Q: The target is a MazG-like family protein from Flavobacterium: MYKLEELQPLIIEWAREKDLIKLENAPKQRLKLIEECGELASAILKNNVELQKDAVGDIFVVLIILSRQVKSEINLDFENFKVETNDITNLLLDITYTYDRPDTEIVWLNELSNLLKLDLTECVNLAWNEIKDRKGNTINGTFLKN

The starting antibody Fv, numbered sequentially along each chain, is: VH: QVQLVQSGAEVKKPGSSVKVSCKASGGSINDFAVSWVRQAPGQGLEWMGWIIAIRRIANYAQKFQGRVIITADESSNTAYMELNSLKSEDTAVYYCAKPRWGLYYDEDPDSPDNFEIWGQGTMVTVSS VL: DIVLTQTPLSLPVSLGDQASISCRSSQSVDEEDGVLELHWYLQKPGQSPKLLIYKISKRASGVPDRFSGSGSGTDFTLKISRVEAEDLGVYFCSQERSSGPMTFGAGTKLELK

Structure prediction before any mutation:
């Protein structure tokens, strides 16, 4: 198990090796963010904790990649942020808002994971283990398996 | 053009709290972040934190975490900085500022609309 | 935990002189990464700070071309080609992270001899 601070550079290096780190890819990365947030919403509605973990981890990975595409710094010291938040739906809406800063969106993801009673580090380790050996190519700004 | 006008000077006793206001005009506080910076007499500048009102998120410098509360009131177009458990070392001029960086990553920092704006400062004196 | 060291702390000049102020950072500024940005401010007596130069060398709107910034890595310089009376005050360098946190140098006071 890696700490979040260790996972961030691993994800960045993986994405760089797959030729994903380009500003021109950011529009499709935002669509991927919306897709993953939809999967989290579905997992919540189904009361499926394992699918919730999968989606939370995937959202984290998407935000890390997007942050490098748009040259936004991610700060994992979440204790230094104050989030005025009250429920899961509003946090999901805030994360999916177009033209937002990935640096604030990842803070909302952390808050969302706490409300869901999920361990964010565990979720991201699961996502990393799924993608670390994945083969494929980037086509039209999207990573495609195989 | 955005202007930031701060509340007047305050004299406080150790252990009390102060809440400084920063009223925006010529633009909405929902359109930019508000940063807070202080300057002790004869000293350099020290960043305290920022708020992005429309996104309901604030970020604090580690030194002030637990003592500072930064808020915004959209209806009065005003940001606030509250500093608790005051000590004599907190004697300073407190500034609010609209930073040059925008709320969205794709904003042009060289745009004429991306000016850094500072309030006039609020002197807070902490003495027994 | 970035430390910015300015030299000199006081710079006496005559009007019309060229002036040069140094800022050294404990952490390298990489323009390609975009994570850390280096800026310069002027604070005139009784006034709030005003941004002069951002991203090492770019002049803020309304700043005269007698002000120039340069440098790379950990060493940065602000130059004033011909000092005017309105240029007197304290100059600060700062580093700003893309997420908004800032660190400031201790300042350099530009004053008449």
């Amino acid at each position: 198990m890696y700490k979040l601070e260790e996972l961030q550079p691993l994800i960045i290096e993986w994405a760089r090796e797959k030729d994903l780190i380009k500003l021109e890819n950011a529009p499709k990365q935002r669509l991927k963010l919306i897709e993953e947030c939809g999967e989290l919403a579905s997992a919540i509605l189904k009361n499926n904790v394992e699918l919730q973990k999968d989606a939370v981890g995937d959202i984290f990975v998407v935000l890390i990649i997007l942050s490098r595409q748009v040259k936004s710094e991610i700060n994992l010291d979440f204790e230094n942020f104050k989030v005025e938040t009250n429920d899961i739906t509003n946090l999901l809406l805030d994360i999916t808002y177009t033209y937002d800063r990935p640096d604030t969106e990842i803070v909302w993801l952390n808050e969302l994971s706490n409300l869901l009673k999920l361990d964010l580090t565990e979720c991201v380790n699961l996502a990393w283990n799924e993608i670390k050996d994945r083969k494929g190519n980037t086509i039209n700004g999207t990573f495609l398996k195989n | 053009q955005v202007q930031l006008v701060q509340s007047g000077a305050e004299v406080k006793k150790p252990g009390s709290s102060v809440k400084v206001s920063c009223k925006a005009s010529g633009g909405s506080i929902n359109d930019f972040a508000v940063s807070w910076v202080r300057q002790a007499p004869g000293q350099g500048l020290e960043w305290m934190g920022w708020i992005i009102a429309i996104r309901r998120i604030a970020n604090y410098a580690q030194k002030f975490q637990g003592r500072v509360i930064i808020t915004a009131d959209e209806s009065s177009n005003t940001a606030y900085m509250e500093l608790n458990s005051l000590k004599s070392e907190d004697t300073a001029v407190y500034y609010c500022a609209k930073p040059r960086w925008g709320l969205y990553y794709d904003e042009d920092p060289d745009s004429p609309d991306n000016f850094e704006i500072w309030g006039q400062g609020t002197m807070v004196t902490v003495s027994s | 935990d970035i430390v910015l060291t300015q030299t000199p702390l006081s710079l006496p000049v005559s009007l019309g002189d060229q002036a040069s102020i140094s800022c050294r950072s404990s952490q390298s500024v990489d323009e390609e990464d975009g994570v850390l940005e280096l800026h310069w401010y002027l604070q005139k007596p009784g006034q709030s700070p005003k941004l002069l130069i951002y991203k090492i060398s770019k002049r803020a709107s309304g700043v005269p071309d007698r002000f120039s910034g340069s440098g790379s890595g950990t060493d940065f310089t602000l130059k004033i080609s011909r000092v005017e009376a309105e240029d007197l005050g304290v100059y600060f360098c700062s580093q700003e992270r893309s997420s908004g946190p800032m660190t400031f140098g201790a300042g350099t006071k530009l004053e008449l001899k």

A: All structures and binding effects here are computed rather than measured, so they may be mistaken.

Q: What happens with heavy asparagine 59 to glutamate and light arginine 97 to asparagine?

A: This mutant is expected to be a much weaker binder, so the parent sequence stays. Heavy Asn59 rests against target Phe81, and light Arg97 forms a salt bridge with target Glu73. The mutant cannot be placed reliably, but removing that positive charge and putting an acid beside an aromatic ring could both hurt.

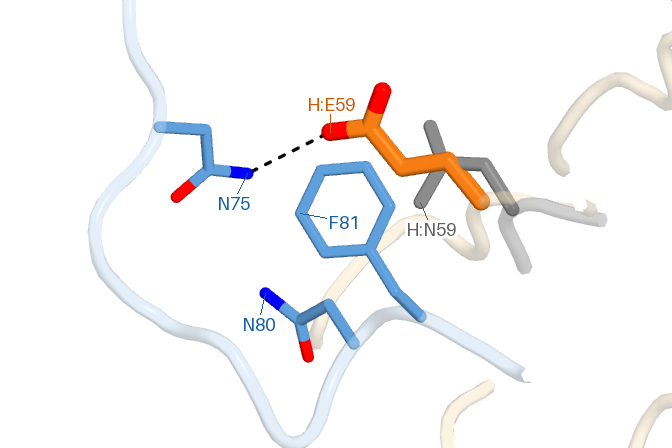
Heavy asparagine 59 to glutamate, with the old side chain gray, the new one orange, and target Asn75, Asn80 and Phe81 blue. Throughout, dashed lines are the polar contacts of just the one model drawn; only those that persist from model to model count as bonds in the text.

Q: What about heavy arginine 55 to tyrosine with heavy isoleucine 57 to tyrosine?

A: These swaps are predicted to diminish binding sharply and are dropped. Heavy Arg55 hydrogen-bonds to target Thr104, while heavy Ile57 nestles among target Phe81, Val83, Thr104 and Val107. No dependable structure emerges, though tyrosine may be too bulky for that patch.

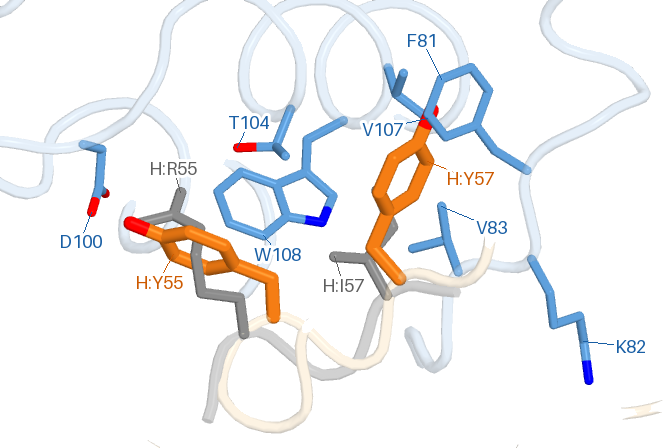
Heavy arginine 55 and isoleucine 57, each to tyrosine, near target Phe81, Thr104 and Trp108.

Q: And heavy leucine 103 to asparagine with light glycine 100 to phenylalanine?

A: The pair is predicted to boost binding, and this mutant becomes the parent sequence. Light Gly100, in CDR-L3, has no lasting contact, whereas the phenylalanine ring lies across target Glu73, Ile74 and Asn75. Heavy Leu103 only grazes target Tyr99 and Arg101, while asparagine settles against target Asp100. The added packing plausibly outweighs hydrogen bonds lost elsewhere, but neither swap can be credited alone.

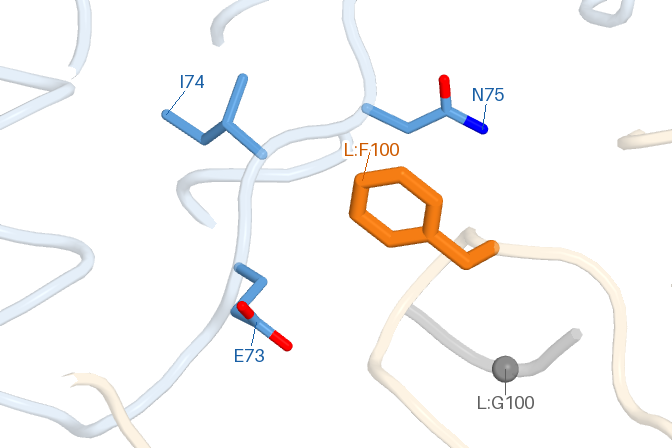
Light glycine 100 to phenylalanine, beside target Glu73, Ile74 and Asn75.

Q: How does heavy alanine 58 to serine fare with light valine 35 to tyrosine?

A: It is expected to be a stronger binder, so both swaps join the parent sequence. Either residue at heavy 58 makes the same backbone hydrogen bond with target Lys82. In CDR-L1, light Tyr35 keeps valine's contact with target Lys71 and adds packing and a hydrogen bond with target Arg68. A long ring with a polar tip probably suits these basic side chains.

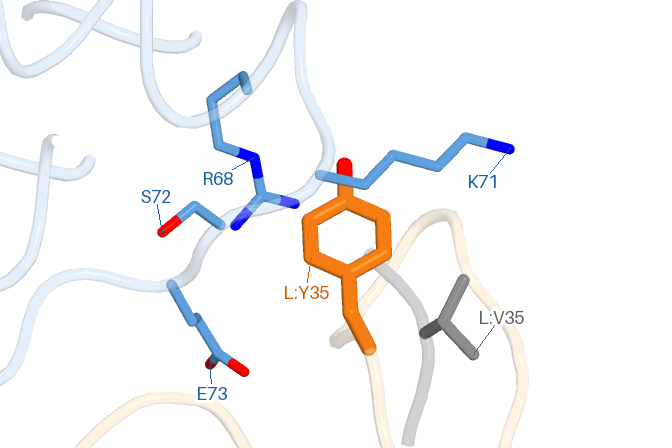
Light valine 35 to tyrosine, near target Arg68 and Lys71.

Q: What of heavy isoleucine 57 to glutamine and light aspartate 33 to arginine?

A: They are predicted to be strongly deleterious and are discarded. The mutant's placement is uncertain. Glutamine would bring a polar amide into heavy Ile57's largely hydrophobic site, and light Arg33 might repel target Arg68, which the aspartate brushes.

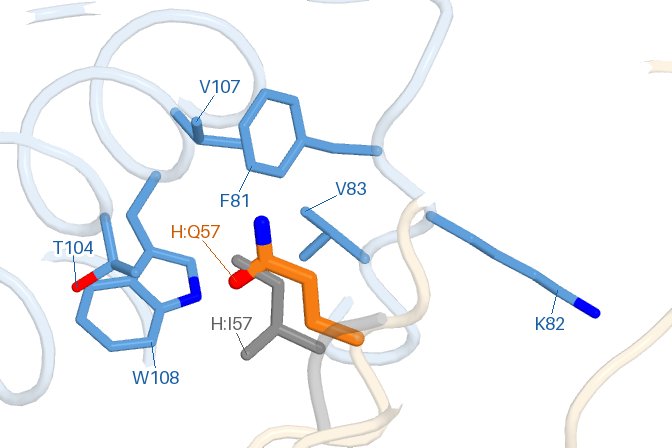
Heavy isoleucine 57 to glutamine, among target Phe81, Val83, Val107 and Trp108.

Q: And heavy arginine 55 to leucine with heavy serine 58 to aspartate?

A: A far weaker binder is expected, and the parent sequence stands. There, heavy Arg55 now forms a salt bridge with target Asp94, bonds to its backbone and leans on target Tyr97 and Trp108. Leucine cannot supply those polar links. Without a trustworthy structure, the fate of heavy 58's backbone bond is unknown.

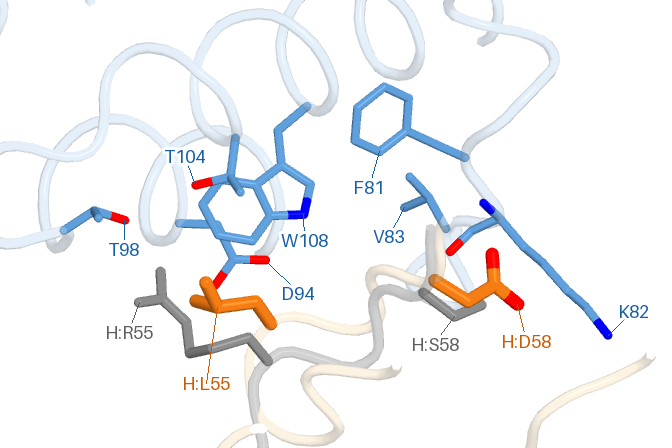
Heavy arginine 55 to leucine and serine 58 to aspartate, near target Lys82, Asp94 and Trp108.

Q: What about heavy arginine 56 to leucine and light aspartate 33 to asparagine?

A: They are predicted to diminish binding greatly, so neither stays. Local contacts explain little: heavy Leu56 keeps the backbone bond with target Glu84, and light 33 remains peripheral. Elsewhere, hydrogen bonds from heavy Arg55 to target Asp94 and light Ser99 to target Asp103 disappear.

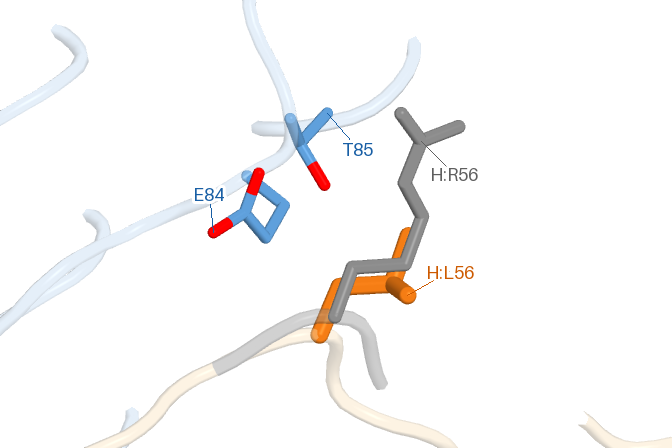
Heavy arginine 56 to leucine, beside target Glu84 and Thr85.

Q: How about light serine 99 to valine with light phenylalanine 100 to asparagine?

A: This mutant is expected to be a much weaker binder and is set aside. Light Val99 still touches target Phe81 and Asp103 but loses serine's hydrogen bonds. Light Asn100 bonds to target Asn75, yet gives up the ring's contact with Glu73 and Ile74, apparently a poor trade.

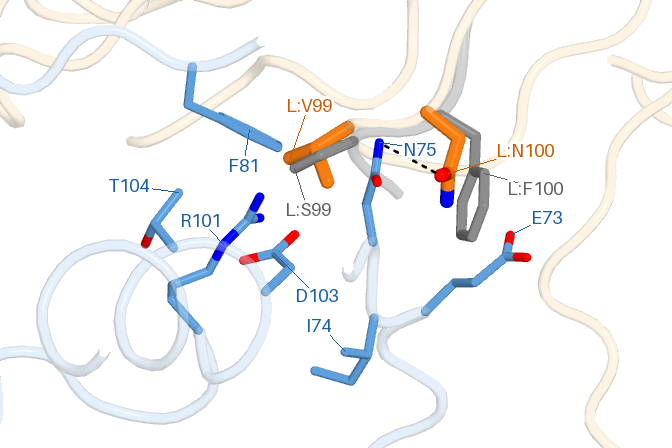
Light serine 99 to valine and phenylalanine 100 to asparagine, near target Asn75, Phe81 and Asp103.

Q: And light aspartate 33 to glutamate with light phenylalanine 100 to valine?

A: The combination is predicted to be highly deleterious and is not kept. Either acid only skims target Arg68. Light Val100 reaches just target Glu73, suggesting it is too small to replace the ring. Light Tyr35 also loses its hold on target Arg68.

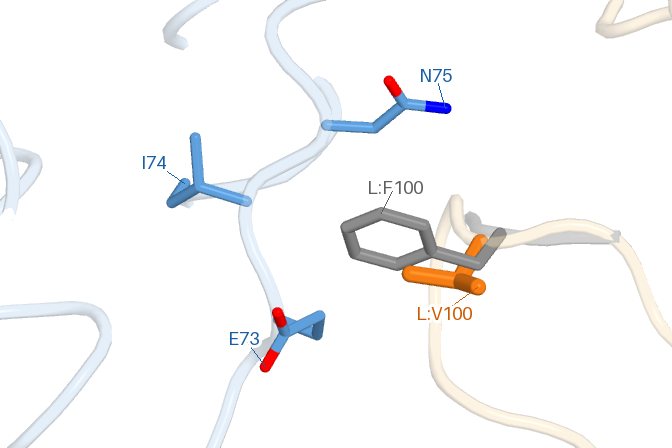
Light phenylalanine 100 to valine, beside target Glu73, Ile74 and Asn75.

Q: What follows from heavy tyrosine 105 to phenylalanine and light serine 98 to aspartate?

A: A weaker binder is expected, leaving the parent sequence unchanged. Heavy 105 hardly meets the target either way. Light Asp98 retains serine's contacts and gains a salt bridge with target Arg101, but sits close to target Asp103. That repulsion, or light Tyr35's lost hydrogen bond, may outweigh the gain.

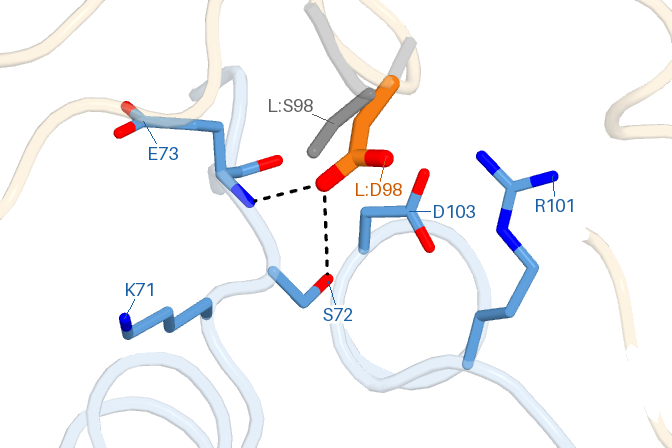
Light serine 98 to aspartate, near target Glu73, Arg101 and Asp103.

Q: What about heavy serine 58 to alanine with light phenylalanine 100 to glycine?

A: These reversions are predicted to diminish binding steeply and are dropped. Heavy Ala58 preserves the backbone bond with target Lys82, while light Gly100 leaves target Glu73 through Asn75 without the ring. That loss seems the likelier cause.

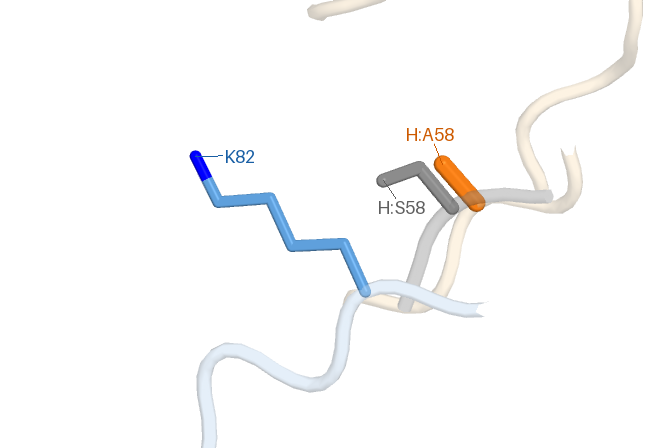
Heavy serine 58 to alanine, beside target Lys82.

Q: And heavy tryptophan 101 to aspartate with light phenylalanine 100 to glycine?

A: This pair is predicted to be severely deleterious, so the parent sequence stays. No reliable complex is modelled. Heavy Trp101, in CDR-H3, normally lies against target Arg101, and removing it along with light Phe100 probably sacrifices too much packing.

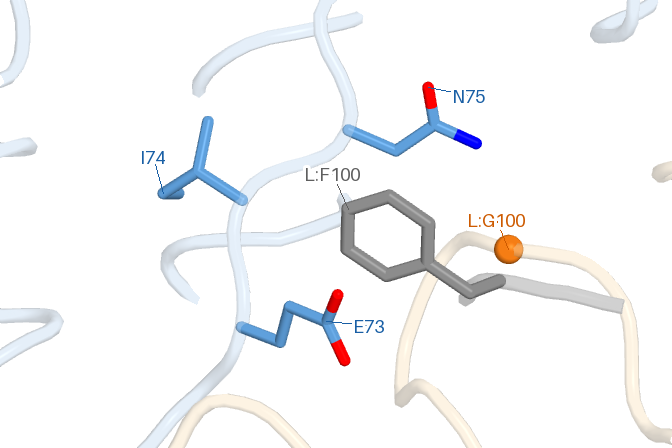
Light phenylalanine 100 to glycine, near target Glu73, Ile74 and Asn75.

Q: How do heavy arginine 55 to glutamine and light arginine 97 to lysine fare?

A: The mutant is expected to be a far weaker binder and is discarded. Heavy Gln55 hydrogen-bonds to target Thr104 and Trp108 but loses Asp94. Light Lys97, though still positive, touches target Glu73 without a salt bridge. The new bonds apparently cannot replace the arginines' charge pairs.

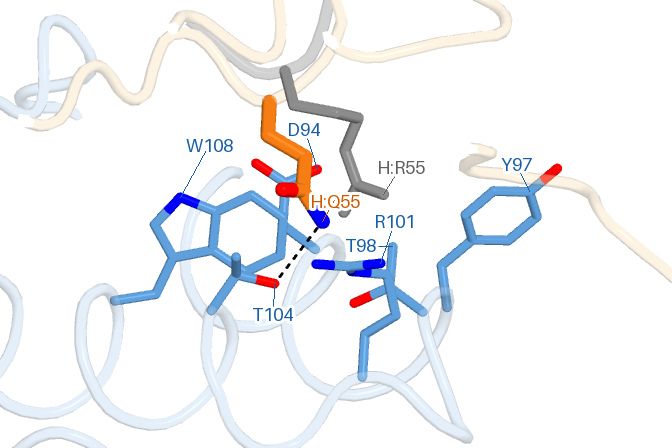
Heavy arginine 55 to glutamine, near target Asp94, Thr104 and Trp108.

Q: What about heavy isoleucine 57 to valine with light glutamate 31 to aspartate?

A: They are predicted to diminish binding and are not adopted. Heavy Val57, a carbon smaller, merely grazes the patch isoleucine fills. Light Asp31 loses only a faint contact with target Lys71, so the looser packing probably matters more.

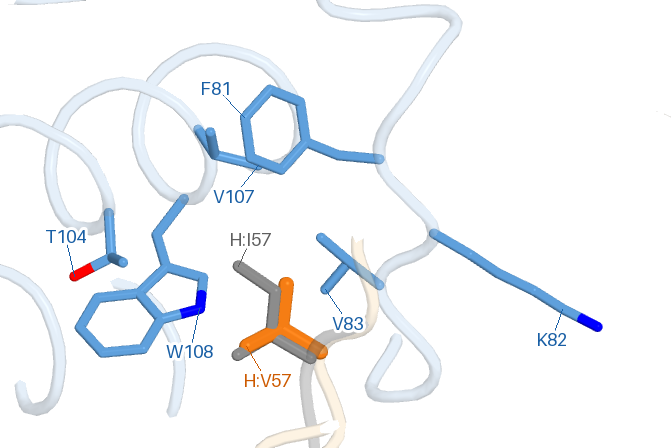
Heavy isoleucine 57 to valine, among target Phe81, Val83, Val107 and Trp108.

Q: Which design comes out best?

A: The one carrying heavy Ser58 and Asn103 with light Tyr35 and Phe100. It is expected to be a much stronger binder than the start, with moderate confidence in its modelled interface: VH: QVQLVQSGAEVKKPGSSVKVSCKASGGSINDFAVSWVRQAPGQGLEWMGWIIAIRRISNYAQKFQGRVIITADESSNTAYMELNSLKSEDTAVYYCAKPRWGNYYDEDPDSPDNFEIWGQGTMVTVSS VL: DIVLTQTPLSLPVSLGDQASISCRSSQSVDEEDGYLELHWYLQKPGQSPKLLIYKISKRASGVPDRFSGSGSGTDFTLKISRVEAEDLGVYFCSQERSSFPMTFGAGTKLELK

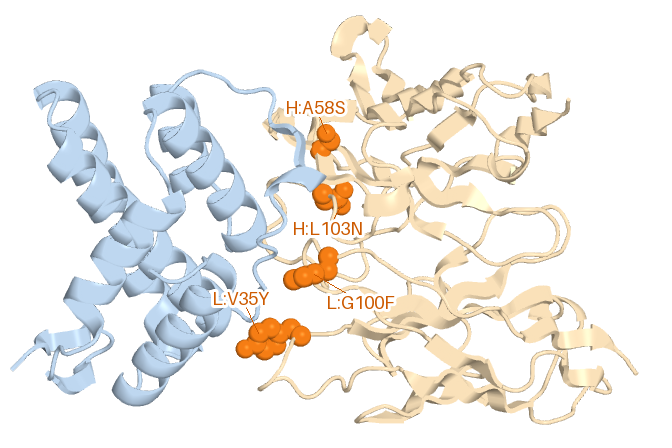
The final complex, with the target pale blue, the binder pale orange and the changed side chains as orange spheres.

Q: What does this target want from a binder?

A: The swaps come in pairs, so individual preferences are inferred. In CDR-H2, the predictions favor backbone pairing along target Lys82 to Glu84, a snug isoleucine at heavy 57, and arginine at heavy 55 facing target Asp94. They favor aromatic rings at light 100 across target Glu73 to Asn75, light 35 against target Arg68, and heavy 101 against target Arg101. CDR-L3 does best with light Arg97 pairing with target Glu73, followed by small, neutral, hydrogen-bonding serines at 98 and 99. The predictions disfavor shrinking light Phe100, replacing either salt-bridging arginine, making heavy 57 larger, smaller or polar, and placing an acid beside target Asp103.